# Reshaping an antibody against an AraC/XylS-type helix-turn-helix domain

The surface this antibody covers is made of helices and a short connecting loop, with charged and polar side chains surrounding a tyrosine, a glycine and an isoleucine. It belongs to an HTH araC/xylS-type domain-containing protein from the Bacteroidota/Chlorobiota group.

Target sequence: MIALTGVSASRFVRNYRLEHAHQLLQNKVGTVSEIAYRVGYSSPAYFTKCFTEDYGISPSQVKKEV

Starting antibody Fv: VH: QVQLVQSGAEVKKPGSSVKVSCKASGGTSRNKIWSWVRQAPGQGLEWMGWIITRIGKTNYAQKFQGRVIITADESSNTAYMELNSLKSEDTAVYYCAKMKVFYDEDNPDNVYYVFEIWGQGTMVTVSS VL: DIVLTQTPLSLPVSLGDQASISCRSSQSLLGSNGNSYLHWYLQKPGQSPKLLIYKASNRASGVPDRFSGSGSGTDFTLKISRVEAEDLGVYFCSQGRTNSPITFGAGTKLELK

Folding the sequences together gives this model.
Amino acid sequence: MIALTGVSASRFVRNYRLEHAHQLLQNKVGTVSEIAYRVGYSSPAYFTKCFTEDYGISPSQVKKEV
Amino acid sequence: QVQLVQSGAEVKKPGSSVKVSCKASGGTSRNKIWSWVRQAPGQGLEWMGWIITRIGKTNYAQKFQGRVIITADESSNTAYMELNSLKSEDTAVYYCAKMKVFYDEDNPDNVYYVFEIWGQGTMVTVSS
Amino acid sequence: DIVLTQTPLSLPVSLGDQASISCRSSQSLLGSNGNSYLHWYLQKPGQSPKLLIYKASNRASGVPDRFSGSGSGTDFTLKISRVEAEDLGVYFCSQGRTNSPITFGAGTKLELK
């Protein structure tokens, strides 16, 4: 899988978690912190950093705009 | 590593439309933001707009609002810029770029953007 | 909109010279974390722009250490310690932030005397 996609295992997991988080944020399934923990982050601050870097807007903004 | 390859040069008549494609290949990129910038012959750079592909959110420069449509297809790693109602002053090289995002940890809603990777450019000539 | 003013617009040099290019912003580019979000690009003749310096002073990957950026807030400088032929072209400063259009300086053409 990694060789076919051109990504490392850790980057693949990051992409998967953040994609799942985006879906949960869009559906307003919980707070940003609850969603961060649910998708496997131990730090909501680090989750917010990673999400914002990859998606270009904050998790709270995604919830607001849905 | 990641390369952006744009569609070929186009010659258009005033009043028509152009749609330029930009395909990403090689490597991986964390950011999902495509931007379009143009440069008239001998002139500076002018930002046109960007799209966050995963959510379809666009942001257009006011000058182009109503004439530009930026879209993306994540399955093909391709972004598109369509410019309608072309005029001679739209003659330019059109660049796509992928953006890197900087997060301000002290103010999470402040996000900053830089152009990390640029396509080779597409010349669009508008002449009667 | 945030206006970026570059000086000079044309900078004739001899190879081996030191070169200095200024960019002034109409609004502060300083973030609350202390970074200044001003970036520099080089567009060599016939090529697309390439990222040179980000956040005022950080060299992009593969950029030689003869390039240095400095400044904070509204006033920024790009320096080239010893100009080489491959450094010729047009230098642009740029900024981009949430809820604001992305803007560029007008460009500084570094050219041989």

All structures and outcomes here are computed predictions, untested by experiment. Numbering runs sequentially along each chain, without a standard antibody scheme. Antibody residues carry VH or VL, and all others are the target's. Each round mutates the current lead, the best design so far.

## VH R30Q + V101R

What happens when one arginine goes and another arrives? The variant comes out behind in the prediction. VH R30 in CDR-H1 forms a salt bridge with E53, despite lying near positive R14, while VH V101 in CDR-H3 grazes T52, E53 and G56. The variant has no reliable pose, so a lost bridge and crowding by the new arginine are only possibilities.

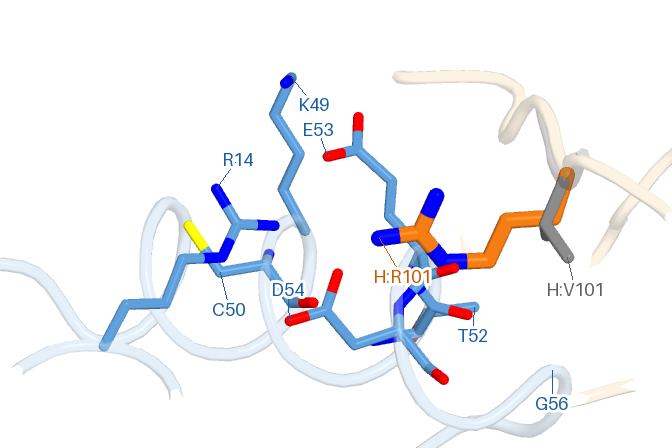
VH V101R near T52, E53 and G56, overlaid on the earlier pose, with the old side chain gray, the new one orange and target residues blue. These views use one predicted model apiece and draw its polar contacts as dashes; the text follows the consensus of the predictions, so the two can differ.

## VH I52V + R54S

How do two smaller CDR-H2 residues fare? They come out about level, and the lead stays. Valine only brushes Y55 and I57, where isoleucine packs against them. Serine keeps arginine's contact with Y55 and adds a hydrogen bond to its backbone, while the VH R30 salt bridge disappears. Gains and losses may cancel.

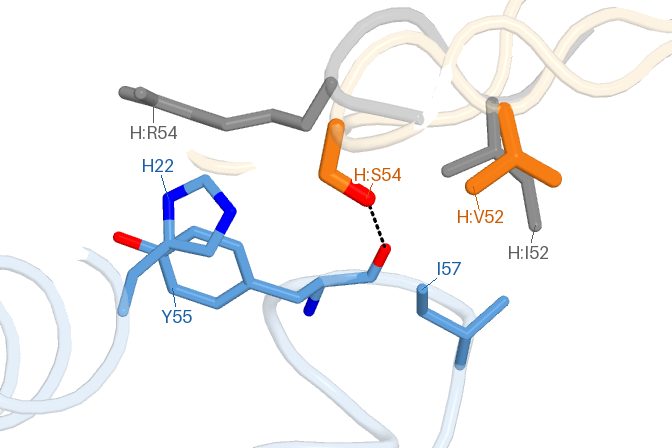
VH I52V + R54S near H22, Y55 and I57, with the old binder overlaid on the new pose.

## VH I33W + D109T

What about tryptophan in CDR-H1 and threonine in CDR-H3? The prediction puts this pair behind. In the lead, VH I33 rests on G56 and VH D109 hydrogen-bonds to S58. Tryptophan may be too bulky so close to the target's backbone, but the variant's pose is too uncertain to tell.

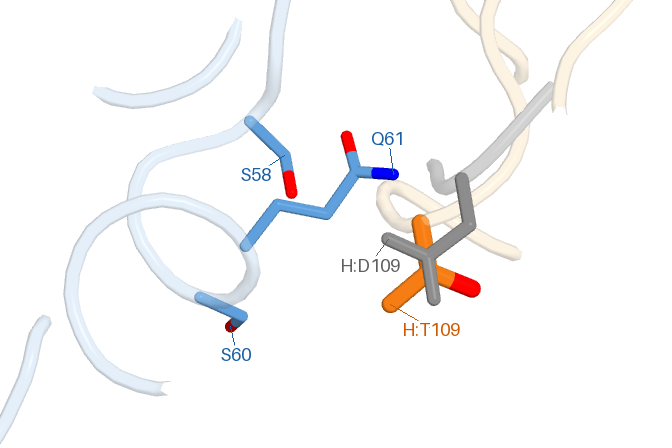
VH D109T beside S58, S60 and Q61.

## VH Y103L

Does this CDR-H3 position need its ring? Leucine finishes roughly even and is not kept. Tyrosine lies against K49 and T52, whereas leucine meets T48 on the same helix, suggesting that the ring is dispensable.

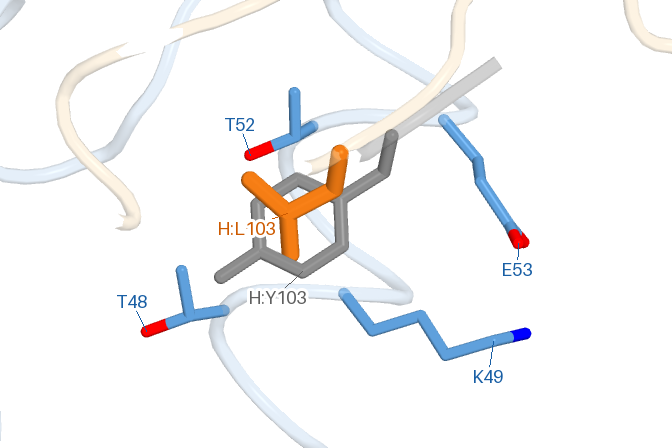
VH Y103L beside T48, K49 and T52.

## VH I33T + Y113E

How does the interface take two more polar residues? The design falls behind in the prediction. Both positions face G56: VH I33 packs there, and VH Y113 hydrogen-bonds to its backbone. Threonine offers less nonpolar surface and glutamate cannot replace a hydroxyl donor, though without a dependable pose these explanations remain guesses.

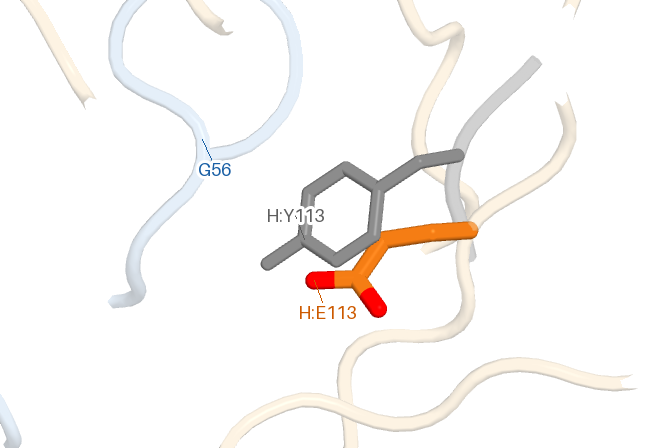
VH Y113E beside G56.

## VH N31Y + K32Q + VL A56I

What do changes at the periphery do? The prediction hardly moves, so the lead stands. VH Y31 skims E53, where asparagine has no steady contact, and VH Q32 settles against D54, which lysine only grazes. VL position 56 makes no lasting contact in either form.

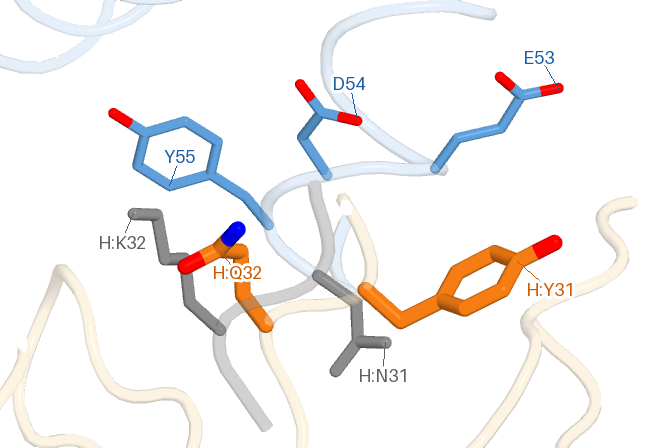
VH N31Y + K32Q near E53, D54 and Y55.

## VH V101P + D106Y

What do proline and tyrosine do in CDR-H3? They come out ahead in the prediction and enter the lead. Proline turns valine's glancing contacts with T52, E53 and G56 into close packing, and may stiffen the loop. VH position 106 stays clear of the target, although an indirect contribution is possible.

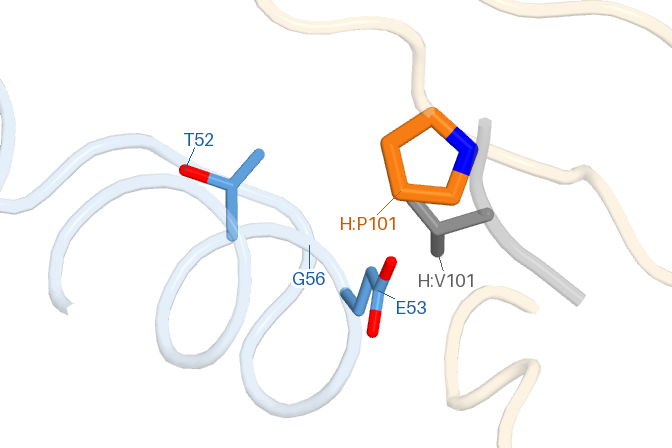
VH V101P beside T52, E53 and G56.

## VH I52L

Does moving one methyl branch matter? Leucine comes out ahead and is carried forward. Isoleucine now contacts Y55, G56 and I57, while leucine packs against just I57, and VH R30 gains contact with R14. The mutation stands alone and earns the credit, but the contacts do not explain why.

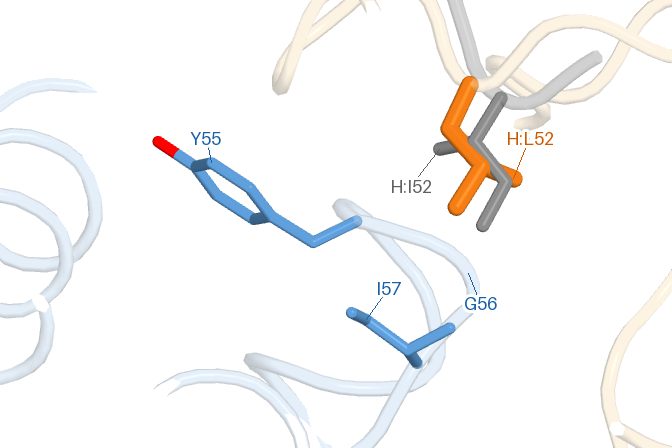
VH I52L beside Y55, G56 and I57.

## VH N31T + Y103N

How do two small polar residues perform? The prediction places them ahead, giving a new lead. Asparagine keeps only T52 of tyrosine's partners, T48, T52 and S58, and VH position 31 has no steady contact before or after. Elsewhere, VH S29 meets R11, VH K32 meets D54, and VH R30 leaves R14. Relief of that like-charge pairing may help.

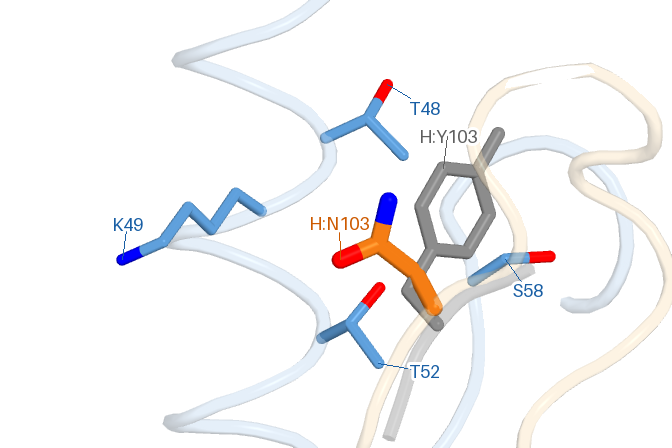
VH Y103N near T48, T52 and S58.

## VH S29G + K57Q + N103K

What follows from a mutation in each heavy-chain CDR? This variant lands far behind in the prediction. Glycine loses serine's contact with R11. Glutamine gives up the VH K57 salt bridge to E65, merely brushing it and I57. VH K103 keeps T52 and adds T48, but brings positive charge to the helix bearing K49. The lost bridge is one plausible cause.

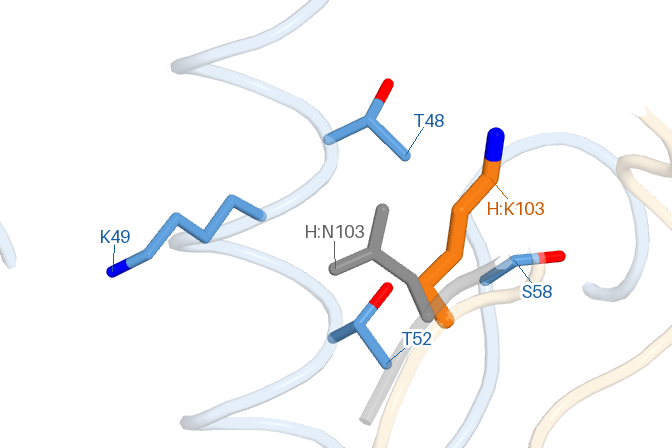
VH N103K near T48, K49 and T52.

## VH S29F + L52P + Y113F

What about two phenylalanines and a proline? Together they come out far behind. VH F29 contacts R11 as serine does. However, proline only grazes Y55 and G56, where leucine now packs against G56, and VH F113 lacks the hydroxyl that bonds to the G56 backbone. The E65 salt bridge, VH V111's contact with I57 and VL T98's hydrogen bond to Q61 also vanish, suggesting a general loosening.

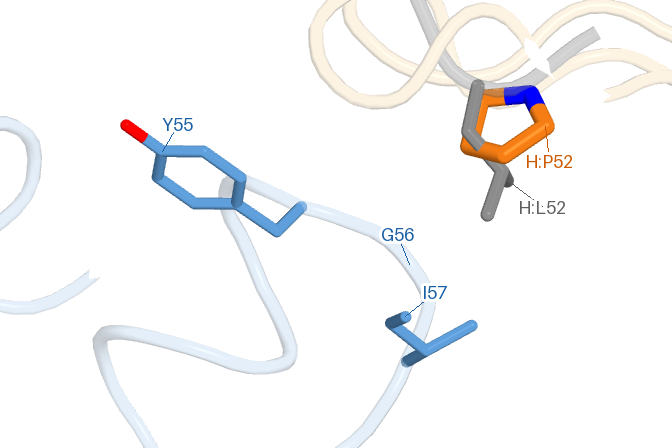
VH L52P beside Y55, G56 and I57.

## VH R54K + D109F + VL G31A

How do lysine, phenylalanine and alanine combine? They move ahead in the prediction, and all are kept. Lysine stays against Y55 and exchanges arginine's hydrogen bond to N15 for a salt bridge with E19. Phenylalanine sacrifices aspartate's hydrogen bond to S60 and salt bridge to K64, but packs against both and retains the backbone bond to Q61. Its ring may suit the nonpolar stem of K64. VL position 31 remains off the interface.

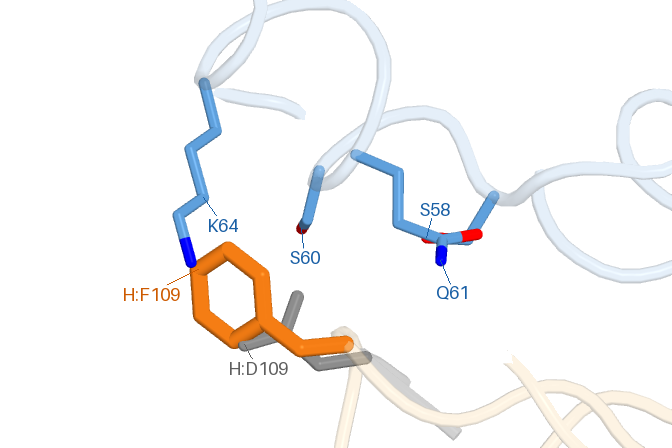
VH D109F near S60, Q61 and K64.

## VH P108L + F109H

What happens when neighboring CDR-H3 residues change? The pair comes out behind. Leucine keeps proline's backbone bond to S58 and replaces its packing on S60 with another backbone bond. Histidine retains S60 but loses K64 and the Q61 bond. New contacts from VH N103 to T52 and VL T98 to Q61 apparently do not compensate.

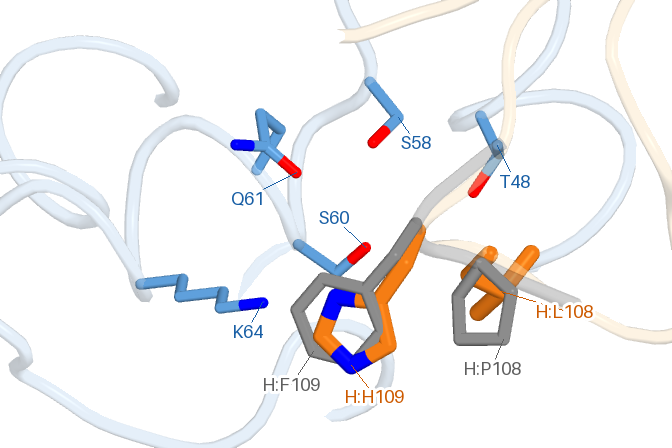
VH P108L + F109H near S58, S60, Q61 and K64.

## VH L52H + VL T98S

How does histidine in CDR-H2 fare alongside serine in CDR-L3? The prediction leaves them far behind. Histidine packs against G56 like leucine and adds a hydrogen bond to its backbone, while serine preserves the bond to Q61. VH P101 gains G56, but VH I55 loses Y55. A polar ring may fit poorly here, though the contacts hardly explain so large a drop.

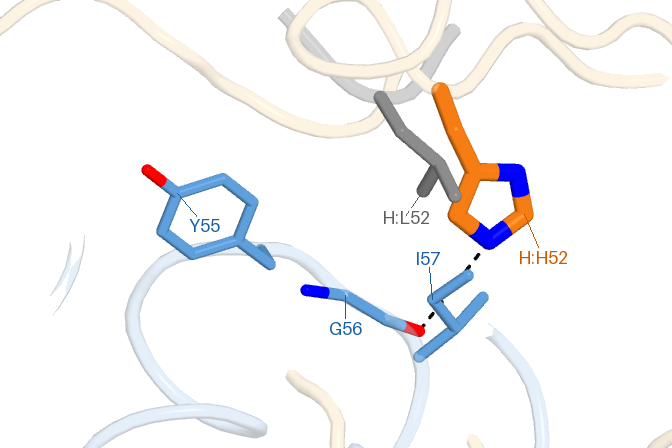
VH L52H beside Y55, G56 and I57.

## VH P108Y + V111A

What if one CDR-H3 residue grows while another shrinks? The result trails far behind in the prediction. Tyrosine keeps the backbone bond to S58 but leaves S60 for P44, A45 and T48. Alanine just brushes T52, where valine nestles among T52, I57 and S58. VH N103 shifts from T48 and T52 to K49, and VH F109's backbone bond moves from Q61 to S58. The new contacts may come at the expense of central packing.

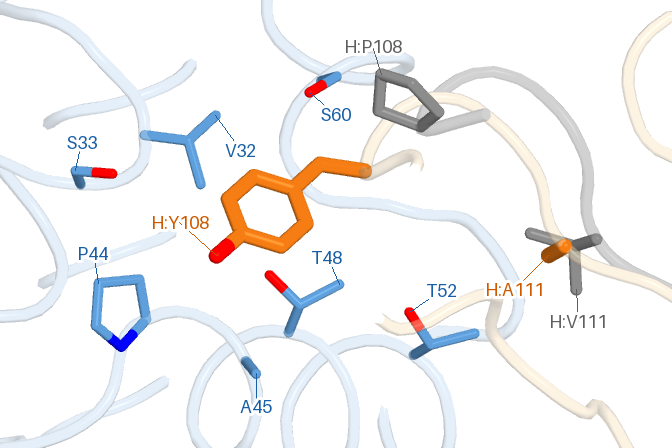
VH P108Y + V111A near P44, A45, T48 and T52.

## VH K54Y + F109D

What does restoring aspartate do when paired with tyrosine in CDR-H2? This design comes out far behind. Tyrosine keeps Y55 but forfeits the E19 salt bridge. Aspartate replaces ring packing with hydrogen bonds to S58 and S60 and a salt bridge to K64, while still holding Q61. VH P108 loses S58 and S60, and VH N103 loses T48. Since earlier leads tolerate this aspartate, it cannot simply take the blame.

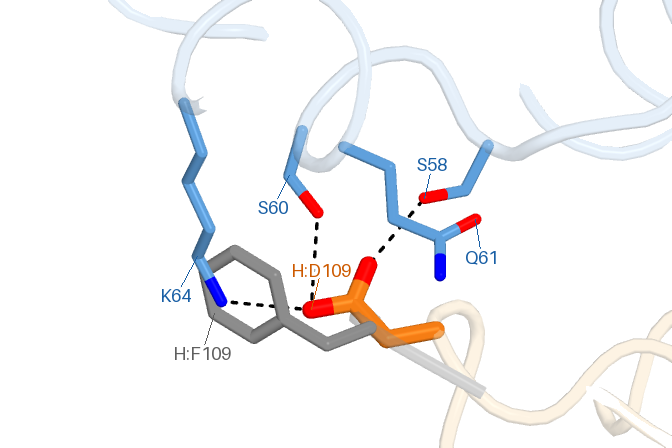
VH F109D near S58, S60, Q61 and K64.

## The best design and what the target wants

The best design carries VH N31T + I52L + R54K + V101P + Y103N + D106Y + D109F + VL G31A. It comes out far ahead of the start in the prediction, with a confidently modelled interface.

Final antibody Fv: VH: QVQLVQSGAEVKKPGSSVKVSCKASGGTSRTKIWSWVRQAPGQGLEWMGWILTKIGKTNYAQKFQGRVIITADESSNTAYMELNSLKSEDTAVYYCAKMKPFNDEYNPFNVYYVFEIWGQGTMVTVSS VL: DIVLTQTPLSLPVSLGDQASISCRSSQSLLASNGNSYLHWYLQKPGQSPKLLIYKASNRASGVPDRFSGSGSGTDFTLKISRVEAEDLGVYFCSQGRTNSPITFGAGTKLELK

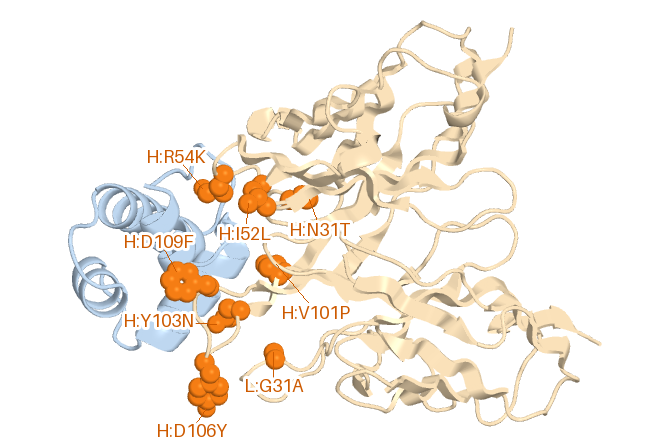
The final complex, with the target pale blue, the antibody pale orange and mutated side chains as orange spheres.

The predictions favor close nonpolar packing on Y55 and the G56–S58 loop, supplied by VH I33, L52, I55 and V111, with the VH Y113 hydroxyl bonding to the G56 backbone. Only leucine at VH 52 shows a benefit in isolation, so other preferences are inferred from combinations.

Around that center, they favor positive VH K54 and K57 opposite E19 and E65, and compact VH P101 and N103 along the T48–E53 helix. VH P108 and F109 cover S60 and K64 while their backbones bond to S58 and Q61, and VL T98 offers Q61 a hydroxyl.

The changes to avoid, on these predictions, are losing either salt bridge or the VH Y113 hydroxyl, shrinking VH V111, replacing VH I33 or P108, and putting proline or histidine at VH 52. Extra hydrogen bonds do not reliably make up for disturbed packing.